The target is PYRAB00550, an uncharacterized helix-turn-helix transcriptional regulator from Pyrococcus abyssi. Its binding site spans a helix and neighboring strands, where nonpolar side chains lie among charged ones.

Target sequence: MAGIDEIDEIIVRELRKNSRITLTELGKKVGLTASAVKNRIEKLEKLGVIKGYSAVVDTSFFGEFLTAIIEVELVDPEAPDLAKVLQPILRMRNISDVYKKSGEFQLAIRGTFRDVDSLNSFLKDLRKVYLKNLARRMRVSIVLENFKEAGVILK

The starting design is a 67-residue minibinder with four helices: SNRELYEKLPRKEQKKHLRELAKEEELTEKTFAKVVKKFRKKYMKTKEQKQAFDYFAKTLKDIYFNQ

Computed backbone of the complex, before any changes:
């Protein structure tokens, strides 16, 4: 992409490692003022090189003690309306990742839940309310340990 | 849902059961039932514990096999 240079690459690399690095510290690493670094970060955000920021949190703080990976086999993997169908799911705060992927199961959904009852209720809604005739079958895995999430080492 | 009964089973015991299930090479209704029976006999002592575990295990069965 035009206008992305080696300094921009270093900035992106440092932010990927630690997004709480200060503009002053980052400026020292690249030989720029804090103001110049800020301008470059804003450019990188506008260009979509930096897509967003979020914190990796202990979801037990919200009473969400169970993490599940839900895979869905779609009846028609080439259905053009999938992104629209997924919009309600994408907006749920307890759903952290949603992918369309290769293989037997074309959707993967990662979420956190209060307990097995909440998970089971979500599975019923996913089939009956959100996916309806689009879901052929689902496979559910419950996460036993979380070692690393979104680049953050947890164990 | 029997949320109050379910909440009497500590999360530590729930995780322990999930880890026992993960030891199965192939998780089927038969192997699930064997693990449930063995775990219940070994770790659930009181009537309340048994009731809580039975609800938890039934819900897990739905999650794994009735989707």
């Amino acid at each position: 992409m035009a206008g992305i240079d080696e300094i921009d690459e270093i900035i992106v690399r440092e932010l990927r490692k630690n997004s709480r690095i200060t503009l002053t510290e980052l400026g020292k690493k690249v030989g720029l003022t804090a103001s110049a670094v800020k301008n470059r970060i804003e450019k990188l955000e506008k260009l979509g090189v930096i897509k967003g920021y979020s914190a990796v949190v202990d979801t037990s703080f919200f009473g969400e003690f169970l993490t599940a990976i839900i895979e869905v086999e779609l009846v028609d993997p080439e259905a053009p309306d999938l992104a629209k169908v997924l919009q309600p799911i994408l907006r749920m705060r307890n759903i952290s990742d949603v992918y369309k992927k290769s293989g037997e199961f074309q959707l993967a959904i990662r979420g956190t839940f209060r307990d097995v009852d909440s998970l089971n209720s979500f599975l019923k809604d996913l089939r009956k309310v959100y996916l309806k005739n689009l879901a052929r079958r689902m496979r559910v895995s419950i996460v036993l340990e979380n070692f690393k999430e979104a680049g953050v080492i947890l164990k | 849902s029997n949320r109050e009964l379910y909440e009497k089973l500590p999360r530590k015991e729930q995780k322990k059961h999930l880890r026992e299930l993960a030891k199965e090479e192939e998780l089927t209704e038969k192997t699930f039932a064997k693990v449930v029976k063995k775990f219940r006999k070994k770790y659930m002592k009181t009537k309340e514990q048994k009731q809580a575990f039975d609800y938890f295990a039934k819900t897990l069965k739905d999650i794994y096999f009735n989707q």

Binder helix 4 lays Phe56, Thr59, Leu60 and Ile63 against target Val116, with Gln67 following in the tail. Helix 2 meets target Phe65, Ile142, Leu144 and Glu145, and helix 1 lies by target Arg114, Asp115 and Val116.

However plausible, the structures and binding effects described here are computed, not measured. Each step mutates the baseline, the best design up to that point, and is judged against it.

## Step 1: A22L and Q67I

Together, A22L and Q67I bring a large predicted loss, and neither is kept. Binder Ala22 only grazes target Leu144, while Gln67 rests on target Leu123 and Met138 and hydrogen-bonds through its backbone to Arg127. The mutant cannot be placed reliably on the target, so its contacts cannot show which mutation is responsible.

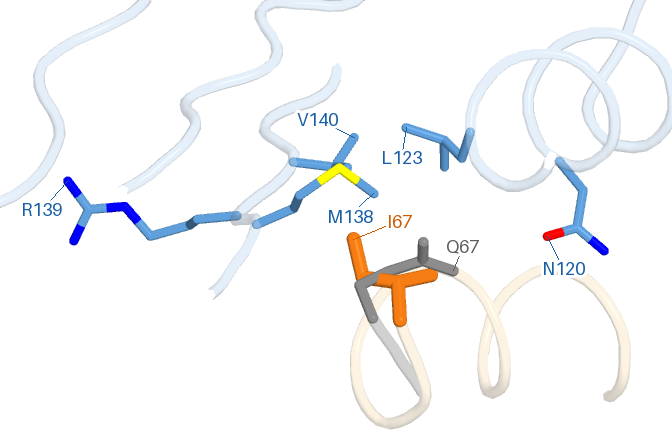
Q67I with target Asn120, Leu123, Met138, Arg139 and Val140, showing the old side chain in gray, the new in orange and target residues in blue. These views use one predicted model apiece and draw its polar contacts as dashes; the text goes by what most predictions agree on, which may be fewer bonds.

## Step 2: R19I and Y55K

The pair R19I and Y55K is predicted to impair binding, so the baseline stands. Binder Arg19 lies against target Leu144 and forms a salt bridge with Glu145; isoleucine loses the bridge and scarcely reaches the leucine. Binder Tyr55 hydrogen-bonds to target Asp117, which lysine only brushes. These losses may outweigh new salt bridges from binder Lys8 to target Asp115 and Asp117.

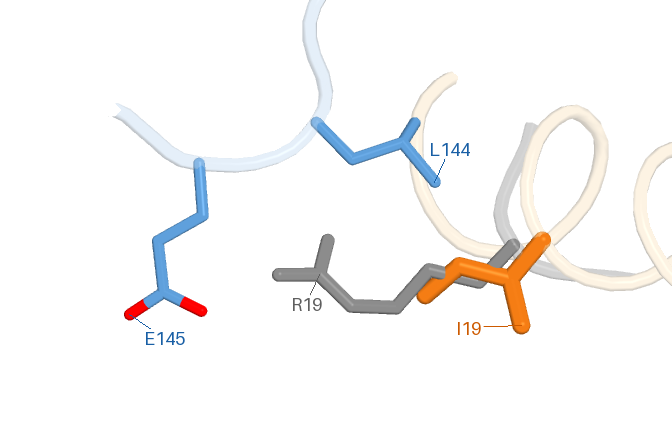
R19I beside target Leu144 and Glu145.

## Step 3: I63P and Q67M

Combining I63P with Q67M is computed to be highly unfavorable, and both are discarded. Binder Ile63 sits amid target Val116, Leu119, Asn120, Leu123 and Val140. Proline would cover less of this mostly nonpolar patch and could distort helix 4. No dependable complex emerges, however, and replacing Gln67 may also contribute.

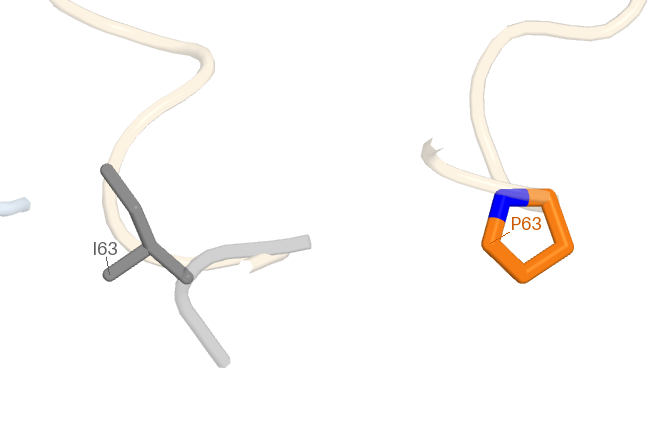
I63P, with the old binder superimposed on the new pose.

## Step 4: Y6W and I63Y

Y6W and I63Y produce a large predicted loss and are dropped. Both enlarge interface residues: binder Tyr6, which touches target Asp115 and Val116, and the closely surrounded Ile63. The larger rings may not fit, but the binding arrangement is too uncertain to confirm this.

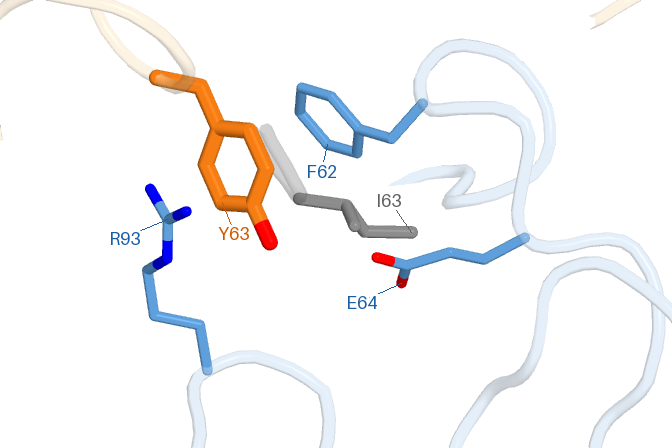
I63Y, with the old binder overlaid on the new pose and target Phe62, Glu64 and Arg93 drawn.

## Step 5: Y6L and R19Y

With Y6L and R19Y there is a predicted gain, and both enter the baseline. Binder Leu6 retains contact with target Asp115 and Val116 and adds Asp117. Binder Tyr19 trades the salt bridge to target Glu145 for a hydrogen bond and lies against both Leu144 and Glu145. A ring tipped with a hydroxyl plausibly suits this nonpolar and acidic pair. Binder Lys15 also gains a hydrogen bond to the backbone of target Leu144. Neither mutation can be credited alone.

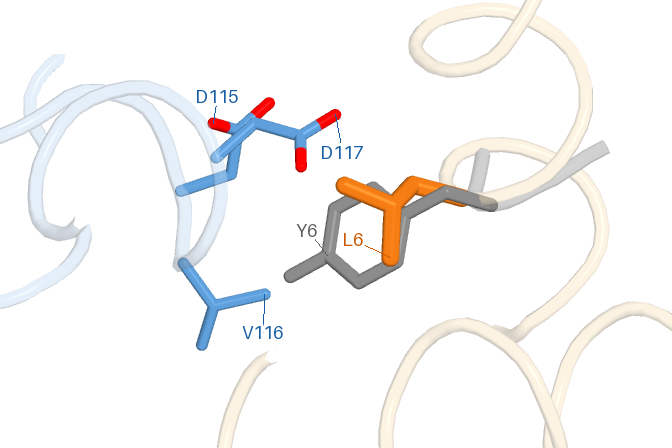
Y6L beside target Asp115, Val116 and Asp117.

## Step 6: L6V and Q67V

Introducing L6V and Q67V is computed to be unfavorable, leaving the baseline unchanged. The shorter Val6 has no stable contact with the target. Val67 preserves the packing and backbone bond of Gln67 but lacks the hydrogen bond that glutamine makes to target Asn120 in this baseline. Lost reach at either position could explain the result.

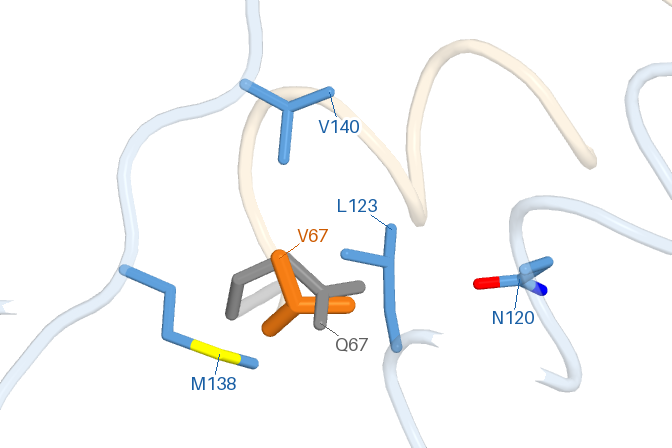
Q67V among target Asn120, Leu123, Met138 and Val140.

## Step 7: K15R and Y64F

K15R and Y64F leave predicted binding about the same and are not adopted. Binder Arg15 keeps the bond to the backbone of target Leu144 but approaches the like-charged Lys155. Binder Phe64 settles against target Ile142, which Tyr64 only skims, while Tyr19 loses its packing on target Glu145. These small effects may cancel.

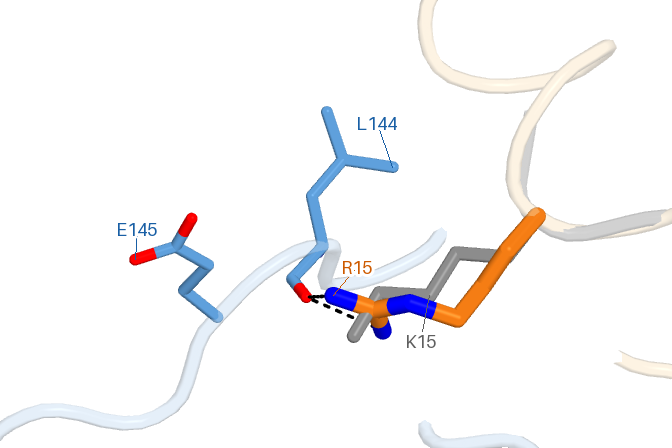
K15R near target Leu144 and Glu145.

## Step 8: L6S, V36A and Y64F

The combination of L6S, V36A and Y64F is predicted to impair binding and is set aside. Small, polar Ser6 gives up leucine's contacts with target Asp115, Val116 and Asp117, and binder Lys15 and Tyr19 lose their holds on target Leu144. Phe64 again meets target Ile142. Binder position 36 makes no lasting target contact, so any effect there is presumably indirect.

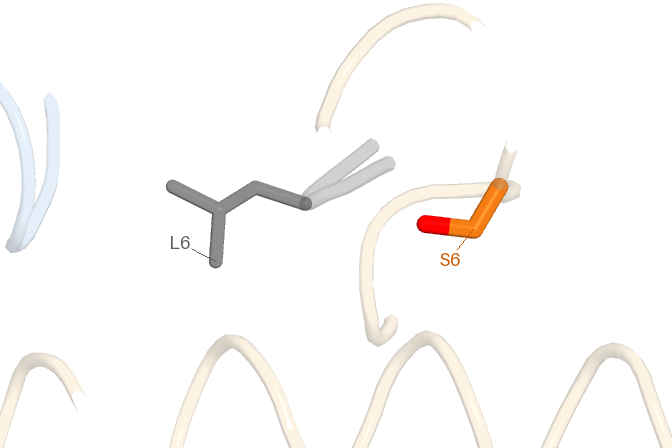
L6S, with the old binder superimposed on the new pose.

## Step 9: F56W and Y64Q

A predicted loss follows F56W and Y64Q, and the baseline is retained. Binder Trp56 rests on target Val116 as phenylalanine does, and Gln64 only grazes the target strand from Val140 to Ile142. The cost may lie elsewhere: hydrogen bonds from binder Lys15 to target Leu144 and from Gln67 to target Asn120 disappear, although Gln67 gains a backbone bond with target Met138.

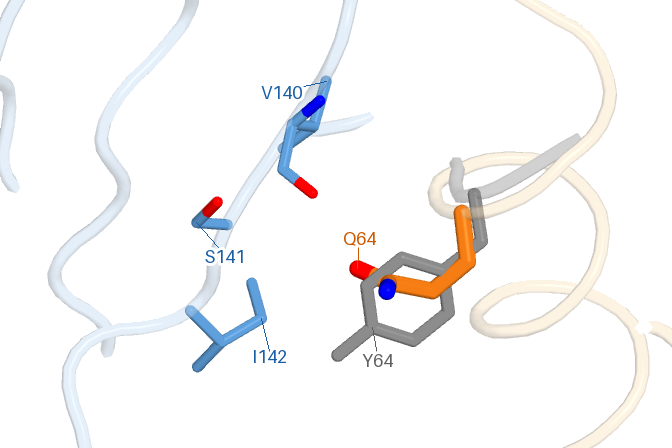
Y64Q alongside target Val140, Ser141 and Ile142.

## Step 10: E25D, T59V and K61F

E25D, T59V and K61F yield a slight predicted gain, and all are carried forward. Of these binder positions only 59 touches the target, at Val116 and Asn120 both before and after. Exchanging threonine's hydroxyl for a methyl group may suit target Val116, but indirect effects of binder Asp25 or Phe61 are also possible.

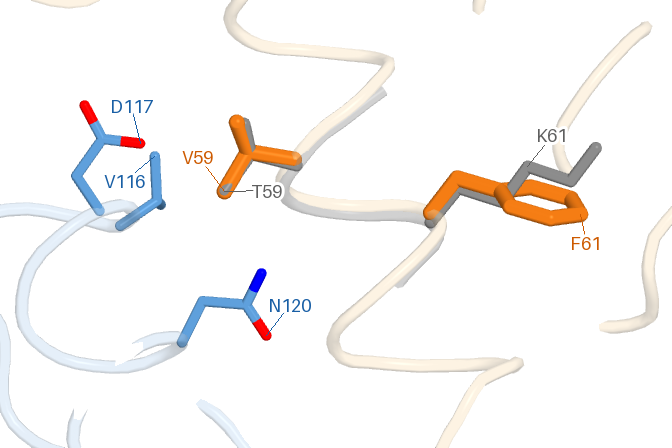
T59V and K61F, with target Val116, Asp117 and Asn120.

## Step 11: L6K, R11E and K15I

The set L6K, R11E and K15I is computed to be strongly unfavorable and is rejected. Binder Lys6 loses leucine's contacts around target Val116, and Ile15 has no side-chain donor for the backbone of target Leu144. The hydrogen bond from Tyr19 to target Glu145 also goes. Binder Glu11 still touches target Phe65 and removes a like-charge pairing with Arg114, but any benefit appears to be overwhelmed.

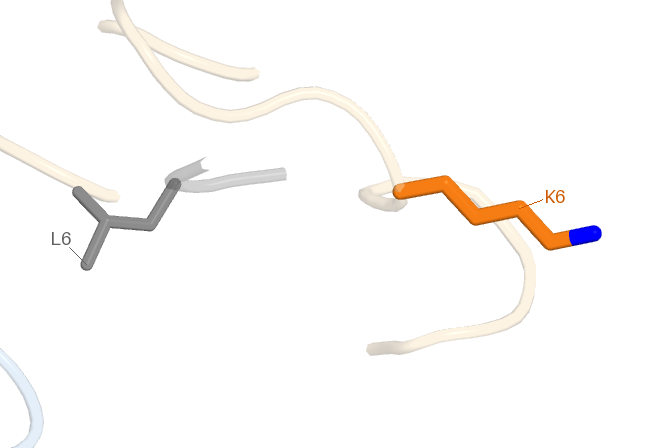
L6K, with the old binder overlaid on the new pose.

## Step 12: E7Q and Y64V

E7Q with Y64V is predicted to impair binding, so neither stays. Binder position 7 has no persistent target contact in either form. Val64 loses tyrosine's light touch on target Val140 and Ile142, and Gln67 loses its bond to target Asn120. These changes may outweigh a new salt bridge between binder Asp62 and target Lys124.

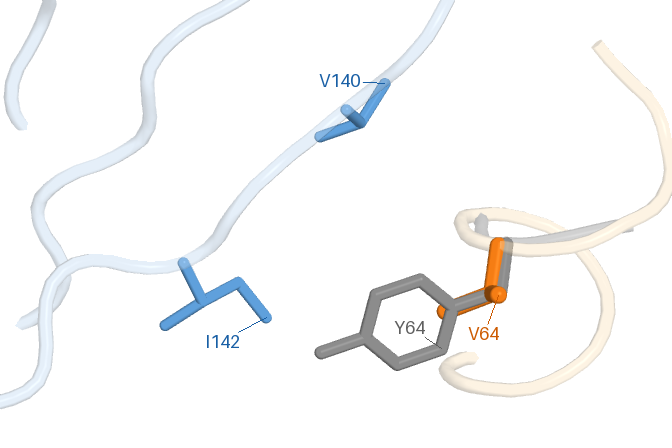
Y64V near target Val140 and Ile142.

## Step 13: E7K and Q49L

E7K and Q49L are predicted to improve binding, and both join the baseline. Neither position makes a stable target contact before or after, so the contacts do not explain the gain. A change in overall charge or in the binder's own stability is conceivable.

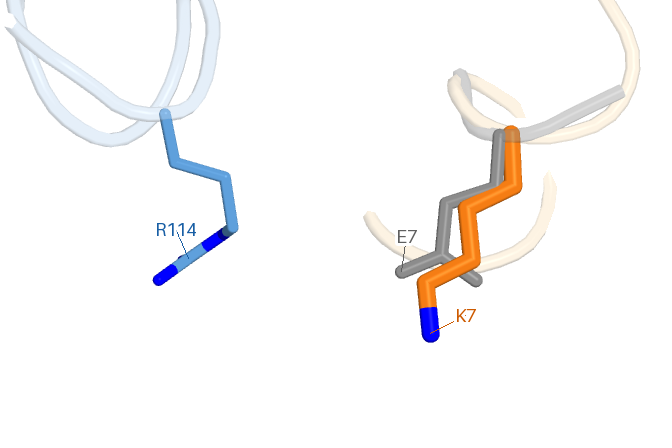
E7K with target Arg114.

## Step 14: K15R and Y64F

Applied to the present baseline, K15R and Y64F give a large predicted loss and are not kept. Binder Lys15 now lies near target Lys155, whereas Arg15 brushes target Phe65 and Leu66. Phe64 meets target Ile142, but Leu6 loses target Asp115 and Val116, and Tyr19 its bond to target Glu145. The same pair is neutral in step 7, which suggests that its effect depends on the surrounding sequence.

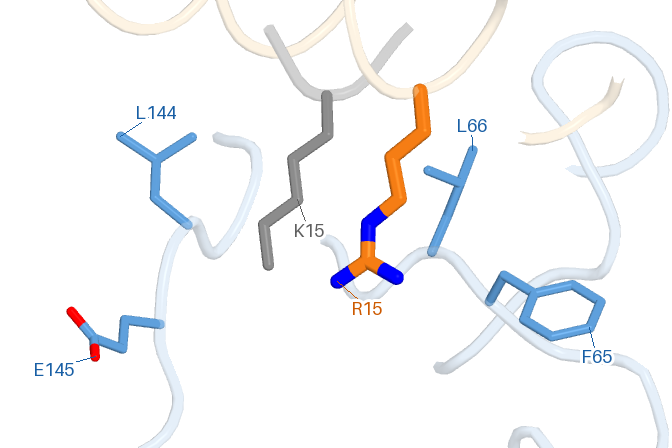
K15R with target Phe65, Leu66, Leu144 and Glu145.

## Step 15: N2G, K15R and Y64F

Adding N2G to K15R and Y64F is computed to be probably unfavorable, and the baseline holds. Binder Gly2 loses asparagine's faint contact with target Asp117. Arg15 now rests on target Phe65 and Leu66, and Phe64 on target Ile142. This added packing may not compensate for the loss of Tyr19's packing on target Glu145 and of Gln67's bond to target Asn120.

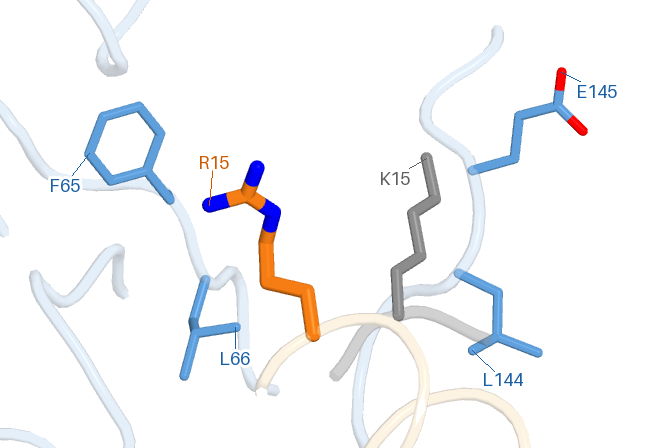
K15R amid target Phe65, Leu66, Leu144 and Glu145.

## Step 16: Y19F and V59H

Y19F and V59H are predicted to impair binding severely, and both are discarded. Binder Phe19 lacks the hydroxyl that bonds to target Glu145, and His59 puts a larger, polar ring where valine meets target Val116 and Asn120. Either could be costly, but there is no trustworthy model of the complex to distinguish them.

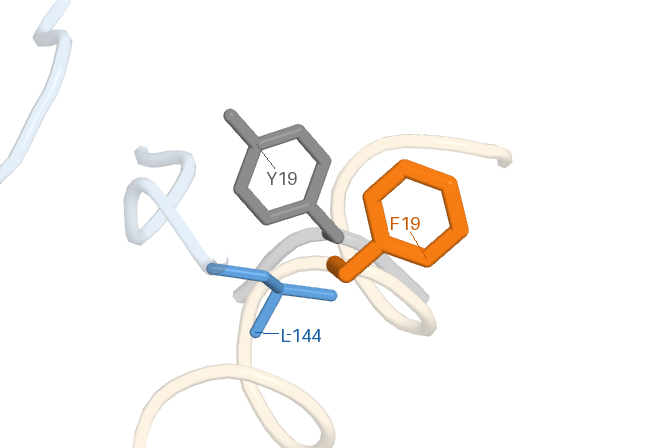
Y19F with target Leu144, the old binder superimposed on the new pose.

## Step 17: L6H, Y19R and Y64F

L6H, Y19R and Y64F are computed to be roughly neutral, so the baseline remains. Binder His6 loses leucine's contacts, and Arg19 exchanges tyrosine's interactions for a hydrogen bond to the backbone of target Leu144. Phe64 against target Ile142 and a salt bridge from binder Lys8 to target Asp115 may compensate. Leu6 and Tyr19 thus appear replaceable in some combinations.

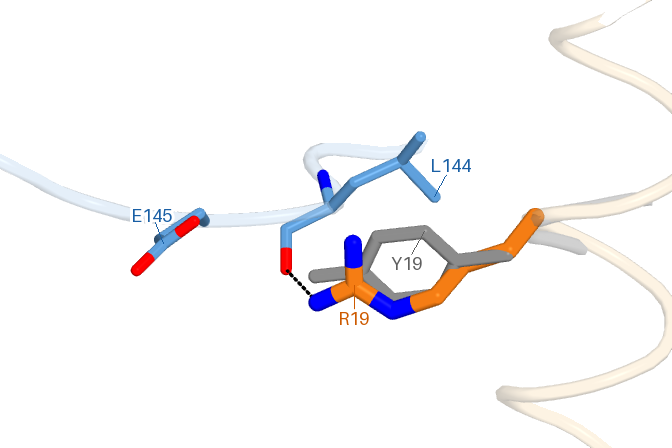
Y19R beside target Leu144 and Glu145.

## The resulting design

The best design is the baseline from step 13, carrying Y6L, E7K, R19Y, E25D, Q49L, T59V and K61F. It shows a large predicted gain over the start, and its interface is modeled with moderate confidence.

Final sequence: SNRELLKKLPRKEQKKHLYELAKEDELTEKTFAKVVKKFRKKYMKTKELKQAFDYFAKVLFDIYFNQ

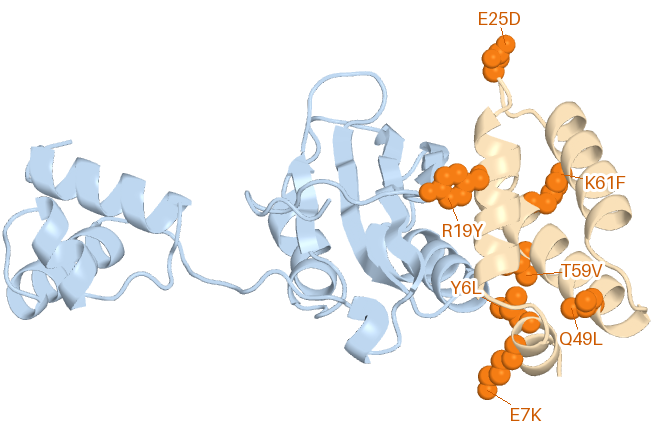
The whole complex, with the target pale blue, the binder pale orange and side chains that differ from the start as orange spheres.

## What the target asks of a binder

The predictions favor a nonpolar face on binder helix 4, with Phe56 and a compact Val59 against target Val116, and Ile63 spanning the patch out to target Leu123 and Val140. Hydrogen-bonding side chains flank it: Tyr55 reaches target Asp117, and Gln67 reaches target Asn120.

On helix 2, the favored arrangement places Arg11 on target Phe65, Leu18 on target Ile142, and a side chain able to donate a hydrogen bond, such as tyrosine, at position 19 beside target Leu144 and Glu145. On helix 1, Leu6 covers target Asp115 to Asp117, although histidine is tolerated alongside Arg19 and Phe64.

The predictions disfavor designs with proline or tyrosine at binder position 63, histidine at 59, nonpolar replacements for Gln67, valine, serine or lysine at 6, or a nonaromatic residue at 64. Extra packing from Phe64 brings no net predicted gain in any combination tried. Because every mutation is tested alongside others, these preferences for individual positions remain inferences.